Changes in a nanobody against a Bro-N domain from Clostridium

A glutamate stands out at this site: an acidic side chain on a helix, with the greasy side chains of phenylalanine, isoleucine and leucine close by. A binder here has to satisfy a negative charge and cover a hydrophobic surface at the same time. The target is a Bro-N domain-containing protein from Clostridium, and the binder is a nanobody, a single antibody domain that makes contact largely through three loops, CDR1 to CDR3. Every structure and every verdict on binding below is computed; none has been measured in the laboratory.

Target sequence: MNNLQIFKNHEFGEIRTIQNENVIWFIGKDVAKCLGYKDTDQSLRNHVDSEDKLTRKIDGAGQSRKMTIINESGLYSLG
Starting nanobody sequence: DVQLVESGGGLVQPGGSLRLSCAASESYFRNRMAAWYRQGPGEQRELVAVITSKGIPWYADSVKGRFTISRDNAKNMVYLLMSNLRPEDTAVYYCNRINAEPWGQGTQVTVSS

A model of the two together, with the target as the first chain:
Amino acid sequence: MNNLQIFKNHEFGEIRTIQNENVIWFIGKDVAKCLGYKDTDQSLRNHVDSEDKLTRKIDGAGQSRKMTIINESGLYSLG
Amino acid sequence: DVQLVESGGGLVQPGGSLRLSCAASESYFRNRMAAWYRQGPGEQRELVAVITSKGIPWYADSVKGRFTISRDNAKNMVYLLMSNLRPEDTAVYYCNRINAEPWGQGTQVTVSS
Repeated sequence: MNNLQIFKNHEFGEIRTIQNENVIWFIGKDVAKCLGYKDTDQSLRNHVDSEDKLTRKIDGAGQSRKMTIINESGLYSLG
Repeated sequence: DVQLVESGGGLVQPGGSLRLSCAASESYFRNRMAAWYRQGPGEQRELVAVITSKGIPWYADSVKGRFTISRDNAKNMVYLLMSNLRPEDTAVYYCNRINAEPWGQGTQVTVSS
């Protein structure tokens, strides 16, 4: 079961997290946006290794969409 | 072997404050994110606050503005300053890295009038 949770920093913004089978992942677009990347999809392709990201269907605001999620190593790779 | 020792919990009245401490093996948090989790009665353990290796904190909405996570990298310590405590903050609090094992014993925080 996937639980979406929002984490906030007043200076850098918000990052959504999702817990999947007791593993916490970060929404990649949120991390990239907080780090100042303009093209967030490109940043994830260029900087995050395939083993550090997954595509998952995320429910929100009555709609589902596929989003890239990243682990701690993937977050480190963007920074 | 890794040991995590949480301390600083206790019984406090609503509106009160506590400062939790987390001591770990010397290198456990080196260049890693650190986090505080909590687990209330009959609940799953939930992530409450995260701090990056460079000291940038992130908070769950339920505790933003009331809790402050910090770290001392030289001492390999992580802290959680809790203020304006509410009964719903009652839980066993644990520190760790993200997605890591093992777990410490935790420290009980009870907020009751």

Residues are numbered sequentially along each chain as shown, not by an antibody numbering scheme. The glutamate is Glu72 of the target. In the starting design, binder Arg32 in CDR1 forms a salt bridge with it. Binder Trp58 in CDR2 lies over target strand residues including Phe7, Lys8 and Phe12, and reaches Cys34 on a helix. Framework residues add to this edge: Leu47 packs against Phe7 and Ile24, and Asp61 forms a salt bridge with Lys8. This design is the first baseline. Each variant is compared with the current baseline and replaces it only if predicted to bind better.

The first variant has proline in place of Asn99, in CDR3 of the binder. Asn99 packs against target Val23 and Ile24, and its side chain hydrogen-bonds to the backbone of Ile24. In the proline variant, recognition of the target is predicted to be far poorer than in the baseline, which is kept. The model settles on no reliable placement for the variant, so its contacts cannot be described. A likely factor is that proline has no side-chain amide with which to make the bond to Ile24.

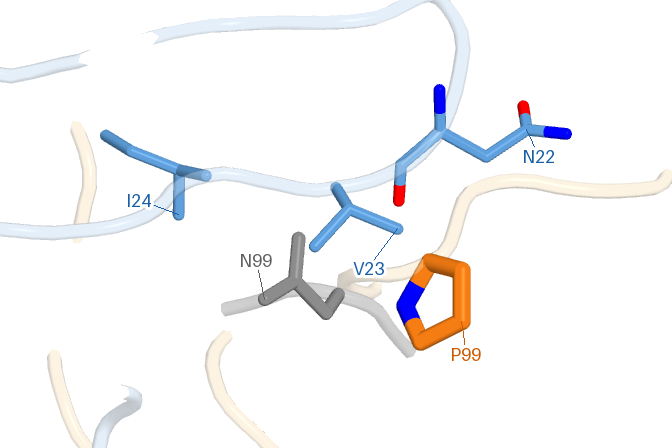
Close-up of proline in place of Asn99, with the old side chain in gray, the new one in orange and target residues Asn22, Val23 and Ile24 in blue. Here and below, any dashes link polar atoms that lie close in one sampled model; only those that persist from model to model count as bonds in the text.

The next variant has glycine in place of Met33, in CDR1. Met33 packs against target Phe26 and Glu72, and its backbone hydrogen-bonds to Glu72. Once glycine is there, the binder is expected to grip the target far more loosely than the baseline does, and the change is dropped. Again the predicted pose is too uncertain to read contacts from. Glycine has no side chain to cover Phe26, which probably contributes.

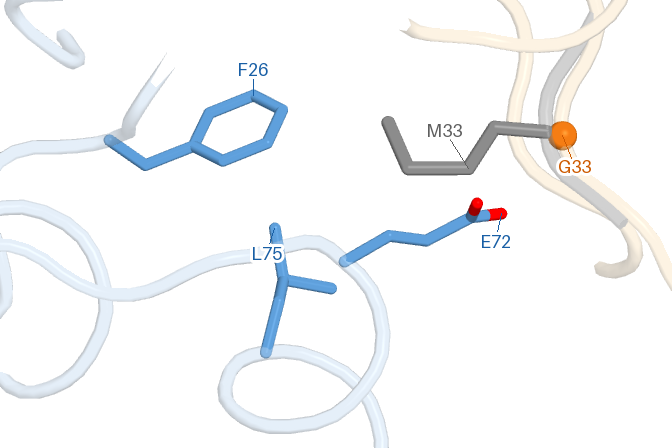
Close-up of glycine in place of Met33, laid onto the earlier design's pose, with target residues Phe26, Glu72 and Leu75.

The third variant places tyrosine at position 32 of CDR1, in place of Arg32, the residue that forms the salt bridge with target Glu72. The tyrosine variant behaves, in the prediction, as a compromised binder, and Arg32 stays. Tyr32 makes only slight contact with Glu72 and Tyr76. The loss of a positive charge opposite the glutamate is the plausible reason.

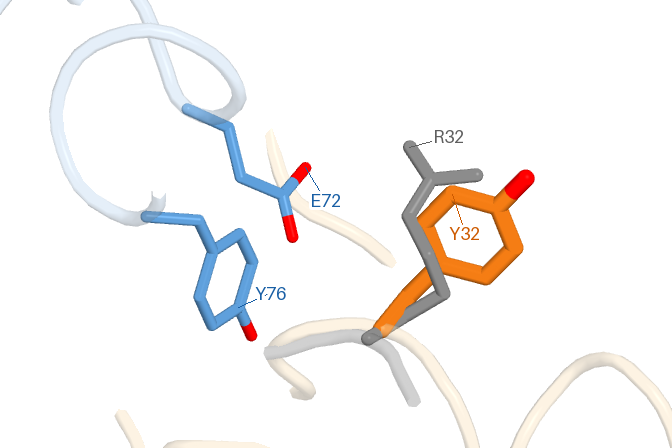
Close-up of tyrosine in place of Arg32, with target residues Glu72 and Tyr76.

Attention moves to CDR2, with tyrosine in place of Trp58. The tryptophan packs against target Phe7, Lys8, Asn9, Phe12, Glu14, Ile15 and Cys34. As far as binding the target goes, this change is predicted to be strongly detrimental, and the baseline is unchanged. No dependable pose emerges, so the contacts cannot show what goes wrong. Tyrosine is aromatic too, but it is smaller and carries a polar hydroxyl, and it may cover this broad surface less well.

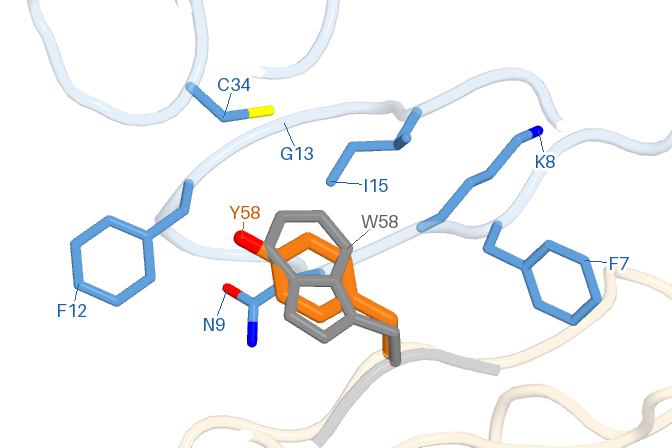
Close-up of tyrosine in place of Trp58, with target residues Phe7, Lys8, Asn9, Phe12, Gly13, Ile15 and Cys34.

Next to it in CDR2, aspartate takes the place of Tyr59. Tyr59 meets the target through its backbone, which hydrogen-bonds with the backbone of Lys8. The aspartate variant shows improved predicted binding to the target and becomes the new baseline. Asp59 keeps the same backbone bond. Elsewhere, the side chain of binder Lys54 gains a hydrogen bond to the backbone of target Gly79, and Asp61 gains packing and a backbone-to-backbone hydrogen bond with Ile6, while Lys64 no longer packs against Lys8. A negative charge near target Lys8 may help, although the model shows no salt bridge from Asp59 itself.

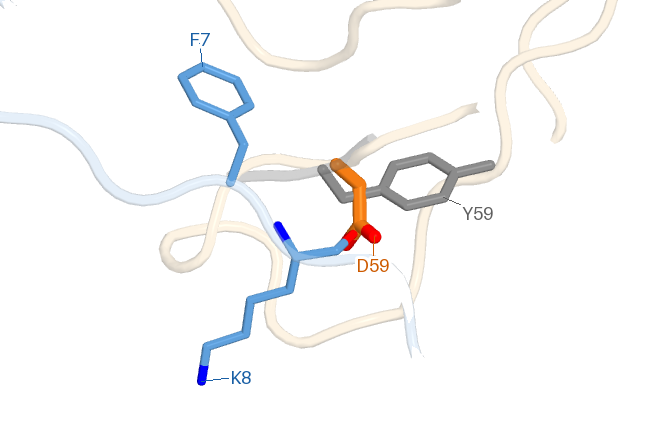
Close-up of aspartate in place of Tyr59, with target residues Phe7 and Lys8.

With Asp59 in place, phenylalanine is tried in place of Trp58. In this baseline the tryptophan packs against target Phe7, Lys8, Asn9, Ile15 and Cys34, and its side chain hydrogen-bonds to the backbone of Gly13. In the phenylalanine variant, recognition of the target is predicted to be poorer than in the baseline, so Trp58 remains. The whole pose shifts. Phe58 packs against Phe7, Asn9, Phe12, Phe26 and Leu75, Val50 reaches Phe7, and Thr52 contacts Glu72 and hydrogen-bonds to Tyr76. In exchange, Arg32 loses its salt bridge with Glu72, and Met33 loses its backbone bond to Glu72 and its packing on Leu75. Phenylalanine is aromatic but cannot form the hydrogen bond to Gly13, which may be part of the cost.

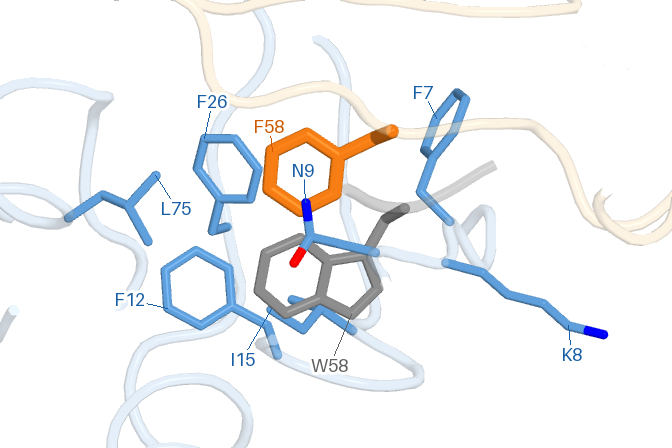
Close-up of phenylalanine in place of Trp58, with target residues Phe7, Lys8, Asn9, Phe12, Ile15, Phe26 and Leu75.

Back in CDR1, tryptophan is placed at position 33 in place of Met33, which packs against target Phe26, Glu72 and Leu75 and hydrogen-bonds to Glu72 through its backbone. Once this change is made, the binder is expected to grip the target more tightly than the baseline does, and Trp33 is carried forward with Asp59. Trp33 packs against Ile15, Val31, Leu35, Leu75 and Gly79, and its side chain hydrogen-bonds to the backbone of Gly79, where Lys54 loses its own bond. Around it, Arg32 packs against Tyr76, Arg97 forms a salt bridge with Glu72, and Ile98 reaches Phe26. The larger aromatic surface suits this hydrophobic patch and probably accounts for part of the gain.

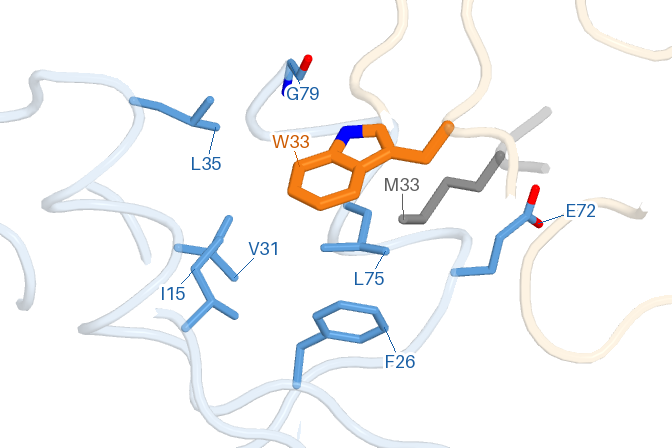
Close-up of tryptophan in place of Met33, with target residues Ile15, Phe26, Val31, Leu35, Glu72, Leu75 and Gly79.

In CDR3, methionine replaces Ile98, which packs against target Phe26, Glu72 and Leu75. The methionine variant behaves as a severely compromised binder in the prediction, and Ile98 is retained. Met98 still packs against Phe26 and Glu72, exchanging Leu75 for Ile24. Methionine is the more flexible side chain, but so small a shift in contacts does not explain so large a loss.

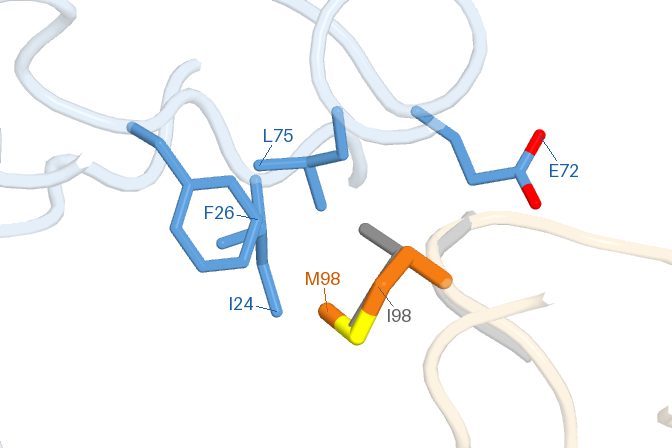
Close-up of methionine in place of Ile98, with target residues Ile24, Phe26, Glu72 and Leu75.

Proline is then tried in place of Trp33, whose contacts are Ile15, Val31, Leu35, Leu75 and Gly79 of the target, with the side-chain hydrogen bond to Gly79. As far as binding goes, the change is predicted to be strongly detrimental and is not kept. Pro33 packs against Glu72 and Leu75. Arg32 loses Tyr76, Trp58 loses Phe12, and Ile98 trades Leu75 for Ile24. Proline is much smaller than tryptophan and cannot make the bond to Gly79, a reasonable explanation for the drop.

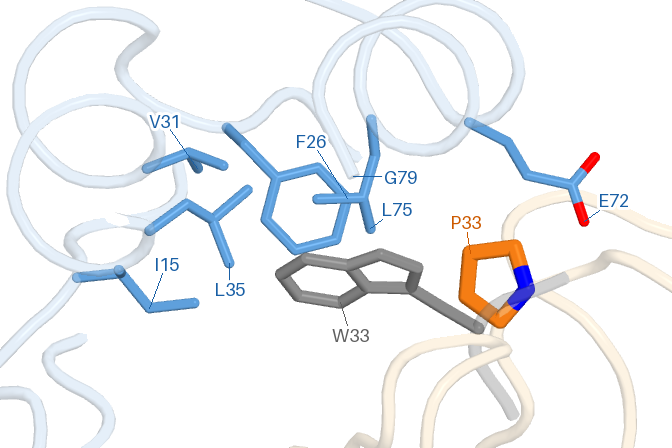
Close-up of proline in place of Trp33, with target residues Ile15, Phe26, Val31, Leu35, Glu72, Leu75 and Gly79.

The following variant puts a charged residue into CDR2, glutamate in place of Trp58. The tryptophan packs here against target Phe7, Lys8, Asn9, Phe12, Ile15 and Cys34 and hydrogen-bonds to the backbone of Gly13. The glutamate variant shows much reduced predicted binding, and the baseline stands. Glu58 keeps packing on Phe7, Lys8, Asn9 and Ile15, and its side chain hydrogen-bonds to the backbones of Lys8 and Asn9. Thr52 gains Leu35 and Ile56 gains Cys34, but Trp33 loses its bond to Gly79 and Arg97 its salt bridge with Glu72. New hydrogen bonds evidently do not compensate, perhaps because a charged side chain suits the greasy part of this surface poorly.

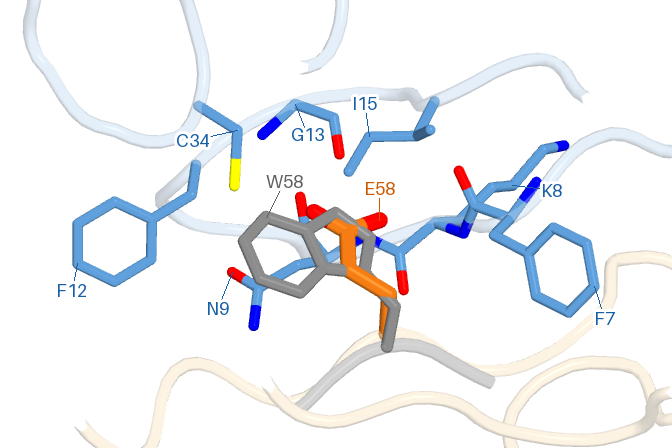
Close-up of glutamate in place of Trp58, with target residues Phe7, Lys8, Asn9, Phe12, Gly13, Ile15 and Cys34.

Serine is tried at the same place, replacing Trp58 and the same set of contacts. In the serine variant, recognition of the target is predicted to be poorer than in the baseline, and the tryptophan is kept. Ser58 packs against Phe7 alone. Val50 moves onto Phe7 and Ile56 onto Cys34, while Trp33 loses Leu35 and its bond to Gly79, and Asp61 no longer packs against Lys8. Serine is probably too small to cover what tryptophan covers.

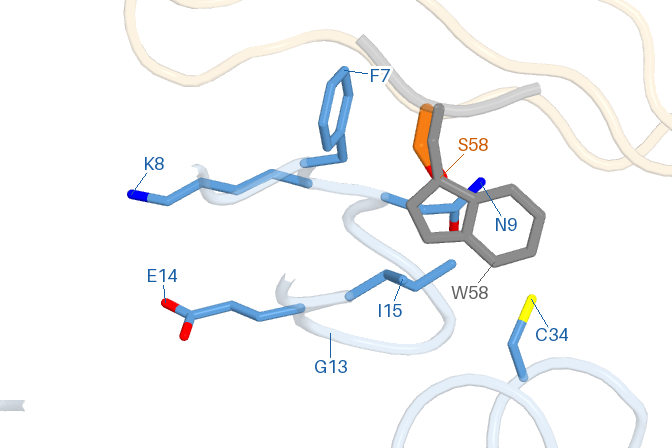
Close-up of serine in place of Trp58, with target residues Phe7, Lys8, Asn9, Gly13, Glu14, Ile15 and Cys34.

At the edge of the site, in CDR1, tyrosine takes the place of Asn31, which makes marginal contact with target Tyr76. Once it is in place, the binder is expected to grip the target more tightly than the baseline does. Tyr31 joins Trp33 and Asp59 in the new baseline. Its own contact with Tyr76 is still marginal, and Trp58 no longer packs against Phe12. The contacts therefore do not explain the gain.

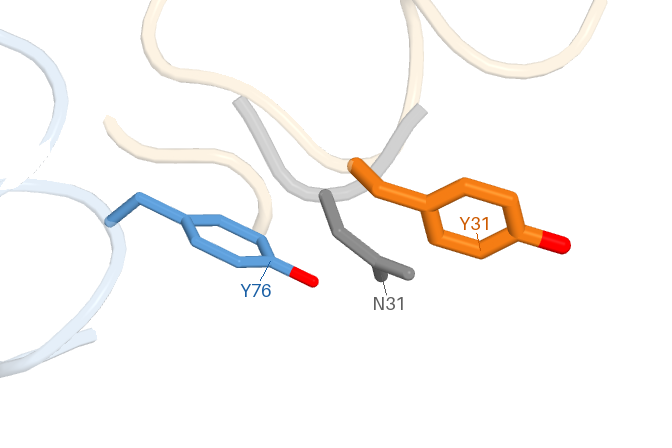
Close-up of tyrosine in place of Asn31, with target residue Tyr76.

Threonine in place of Trp58 is tested on this baseline, in which the tryptophan packs against target Phe7, Lys8, Asn9, Ile15 and Cys34 and hydrogen-bonds to the backbone of Gly13. The threonine variant behaves as a compromised binder in the prediction, and the change is discarded. Thr58 packs against Phe7 and Lys8. Trp33 gains Phe26, Val50 gains Phe7, and the side chain of Ser53 hydrogen-bonds to the backbone of Gly79. These gains seem not to make up for the smaller side chain.

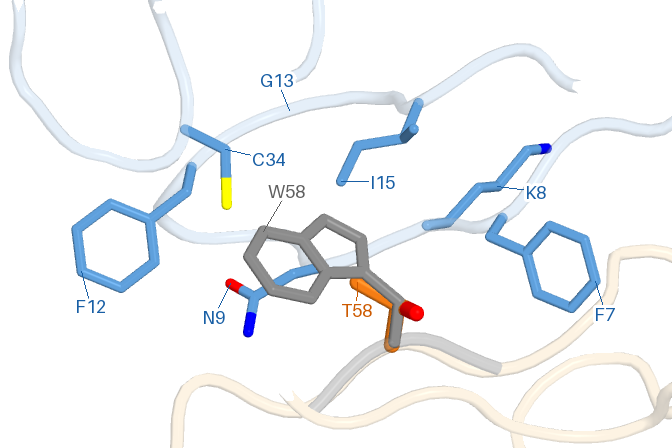
Close-up of threonine in place of Trp58, with target residues Phe7, Lys8, Asn9, Phe12, Gly13, Ile15 and Cys34.

CDR3 is revisited with phenylalanine in place of Ile98, which packs against target Phe26, Glu72 and Leu75. As far as binding goes, this change is predicted to be strongly detrimental, so Ile98 stays. Phe98 nevertheless holds all three contacts and adds Ile24, and Trp58 regains Phe12. The contact pattern gives no reason for the loss; the extra bulk may be hard to accommodate, but that is conjecture.

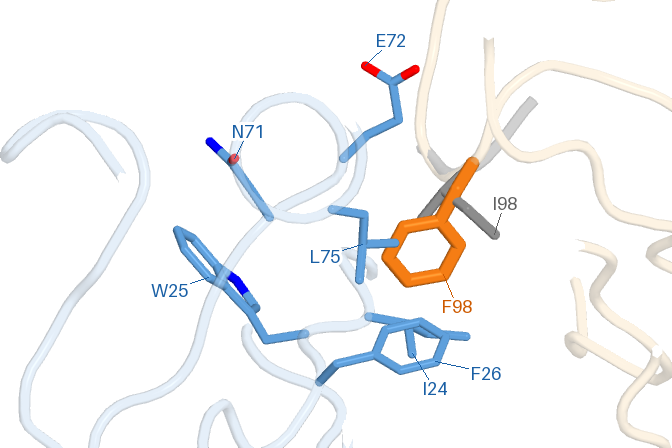
Close-up of phenylalanine in place of Ile98, with target residues Ile24, Trp25, Phe26, Asn71, Glu72 and Leu75.

Valine is next tried in place of Trp33, which in this baseline packs against target Val31, Leu35, Leu75 and Gly79 and hydrogen-bonds to the backbone of Gly79. The valine variant shows much reduced predicted binding to the target, and Trp33 is kept. Val33 packs against Glu72 and Leu75, with a backbone hydrogen bond to Glu72. Lys54 takes up a bond to the backbone of Gly79, and Arg32 loses Tyr76. Valine is hydrophobic, but it is likely too small to reach Val31 and Leu35.

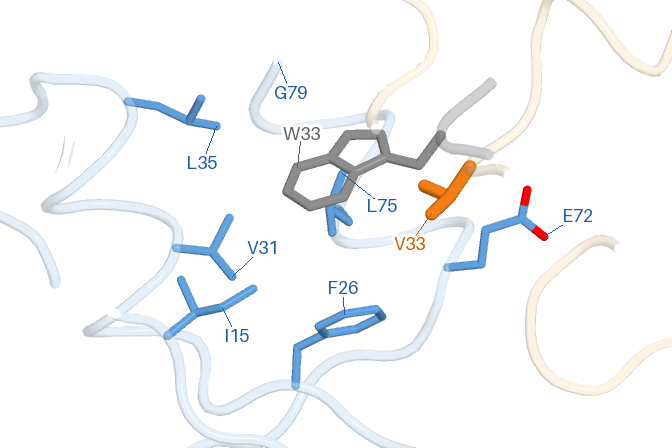
Close-up of valine in place of Trp33, with target residues Ile15, Phe26, Val31, Leu35, Glu72, Leu75 and Gly79.

Position 32 returns with tryptophan in place of Arg32, which packs against target Glu72 and Tyr76 and forms the salt bridge with Glu72. In this variant, recognition of the target is predicted to be about equal to that of the baseline, which is left as it is. Trp32 packs against the same two residues without the salt bridge. Trp33 gains a side-chain hydrogen bond to the backbone of Leu75, and Asn99 packs against and hydrogen-bonds to Glu72. Aromatic packing and these new bonds may offset the lost charge pairing.

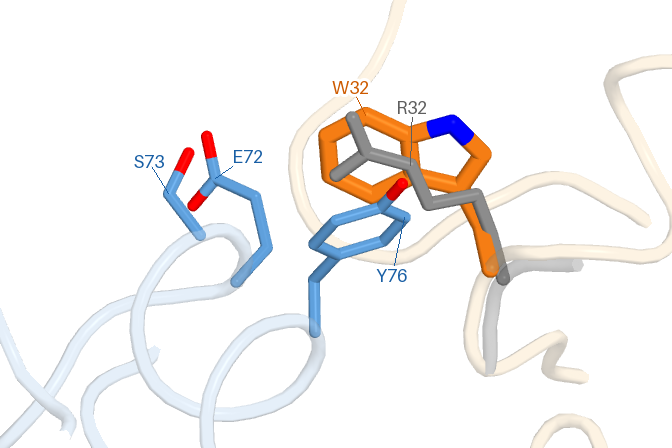
Close-up of tryptophan in place of Arg32, with target residues Glu72, Ser73 and Tyr76.

The last variant has phenylalanine in place of Asn99, which packs against target Val23 and Ile24 and hydrogen-bonds through its side chain to the backbone of Ile24. Once this change is made, the binder is expected to grip the target more loosely than the baseline does, and Asn99 remains. Phe99 packs against Ile24 only. Like proline, phenylalanine cannot make the side-chain hydrogen bond, which fits the poorer result.

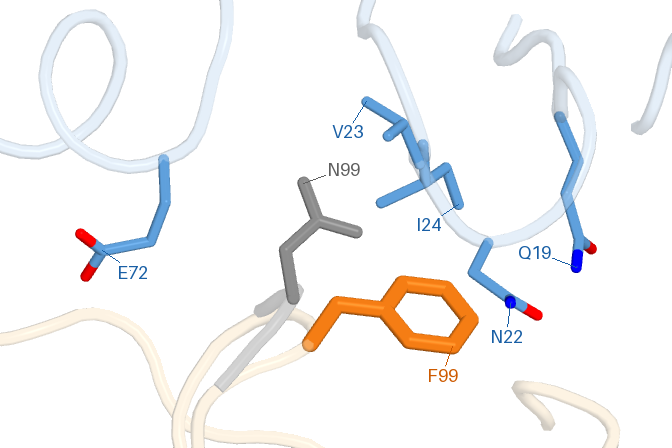
Close-up of phenylalanine in place of Asn99, with target residues Gln19, Asn22, Val23, Ile24 and Glu72.

The best design is therefore the starting nanobody with three changes: aspartate in place of Tyr59, tryptophan in place of Met33 and tyrosine in place of Asn31. It is predicted to bind far better than the starting design, and its interface is modelled with confidence.

Final nanobody sequence: DVQLVESGGGLVQPGGSLRLSCAASESYFRYRWAAWYRQGPGEQRELVAVITSKGIPWDADSVKGRFTISRDNAKNMVYLLMSNLRPEDTAVYYCNRINAEPWGQGTQVTVSS

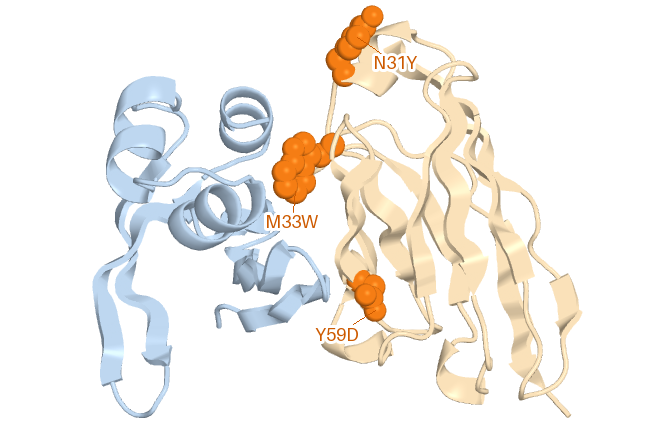
The whole final complex, with the target in pale blue, the binder in pale orange and the side chains that differ from the start as orange spheres.

Taken together, the predictions favor a binder that covers the hydrophobic surface with large aromatic side chains and meets Glu72 at its edge. Position 58 calls for tryptophan, over Phe7, Lys8, Asn9, Ile15 and Cys34; tyrosine, phenylalanine, glutamate, serine and threonine all fare worse, so neither a smaller aromatic ring nor a polar replacement is enough. Position 33 also favors tryptophan, against Val31, Leu35, Leu75 and Gly79. Methionine is the weaker choice there, and glycine, proline and valine are best avoided.

Opposite Glu72 and Tyr76, position 32 accepts arginine or, about equally, tryptophan, whereas tyrosine is poorer in the one background where it is tried. Position 98 favors isoleucine against Phe26, Glu72 and Leu75; methionine and phenylalanine both cost much, for reasons the contacts leave open. Position 99 favors asparagine, whose side chain bonds to the backbone of Ile24, over proline or phenylalanine. Aspartate at 59, near Lys8, and tyrosine at 31, near Tyr76, are each predicted to help, but the first is only partly explained and the second not at all. Both are better treated as observations about this design than as general rules.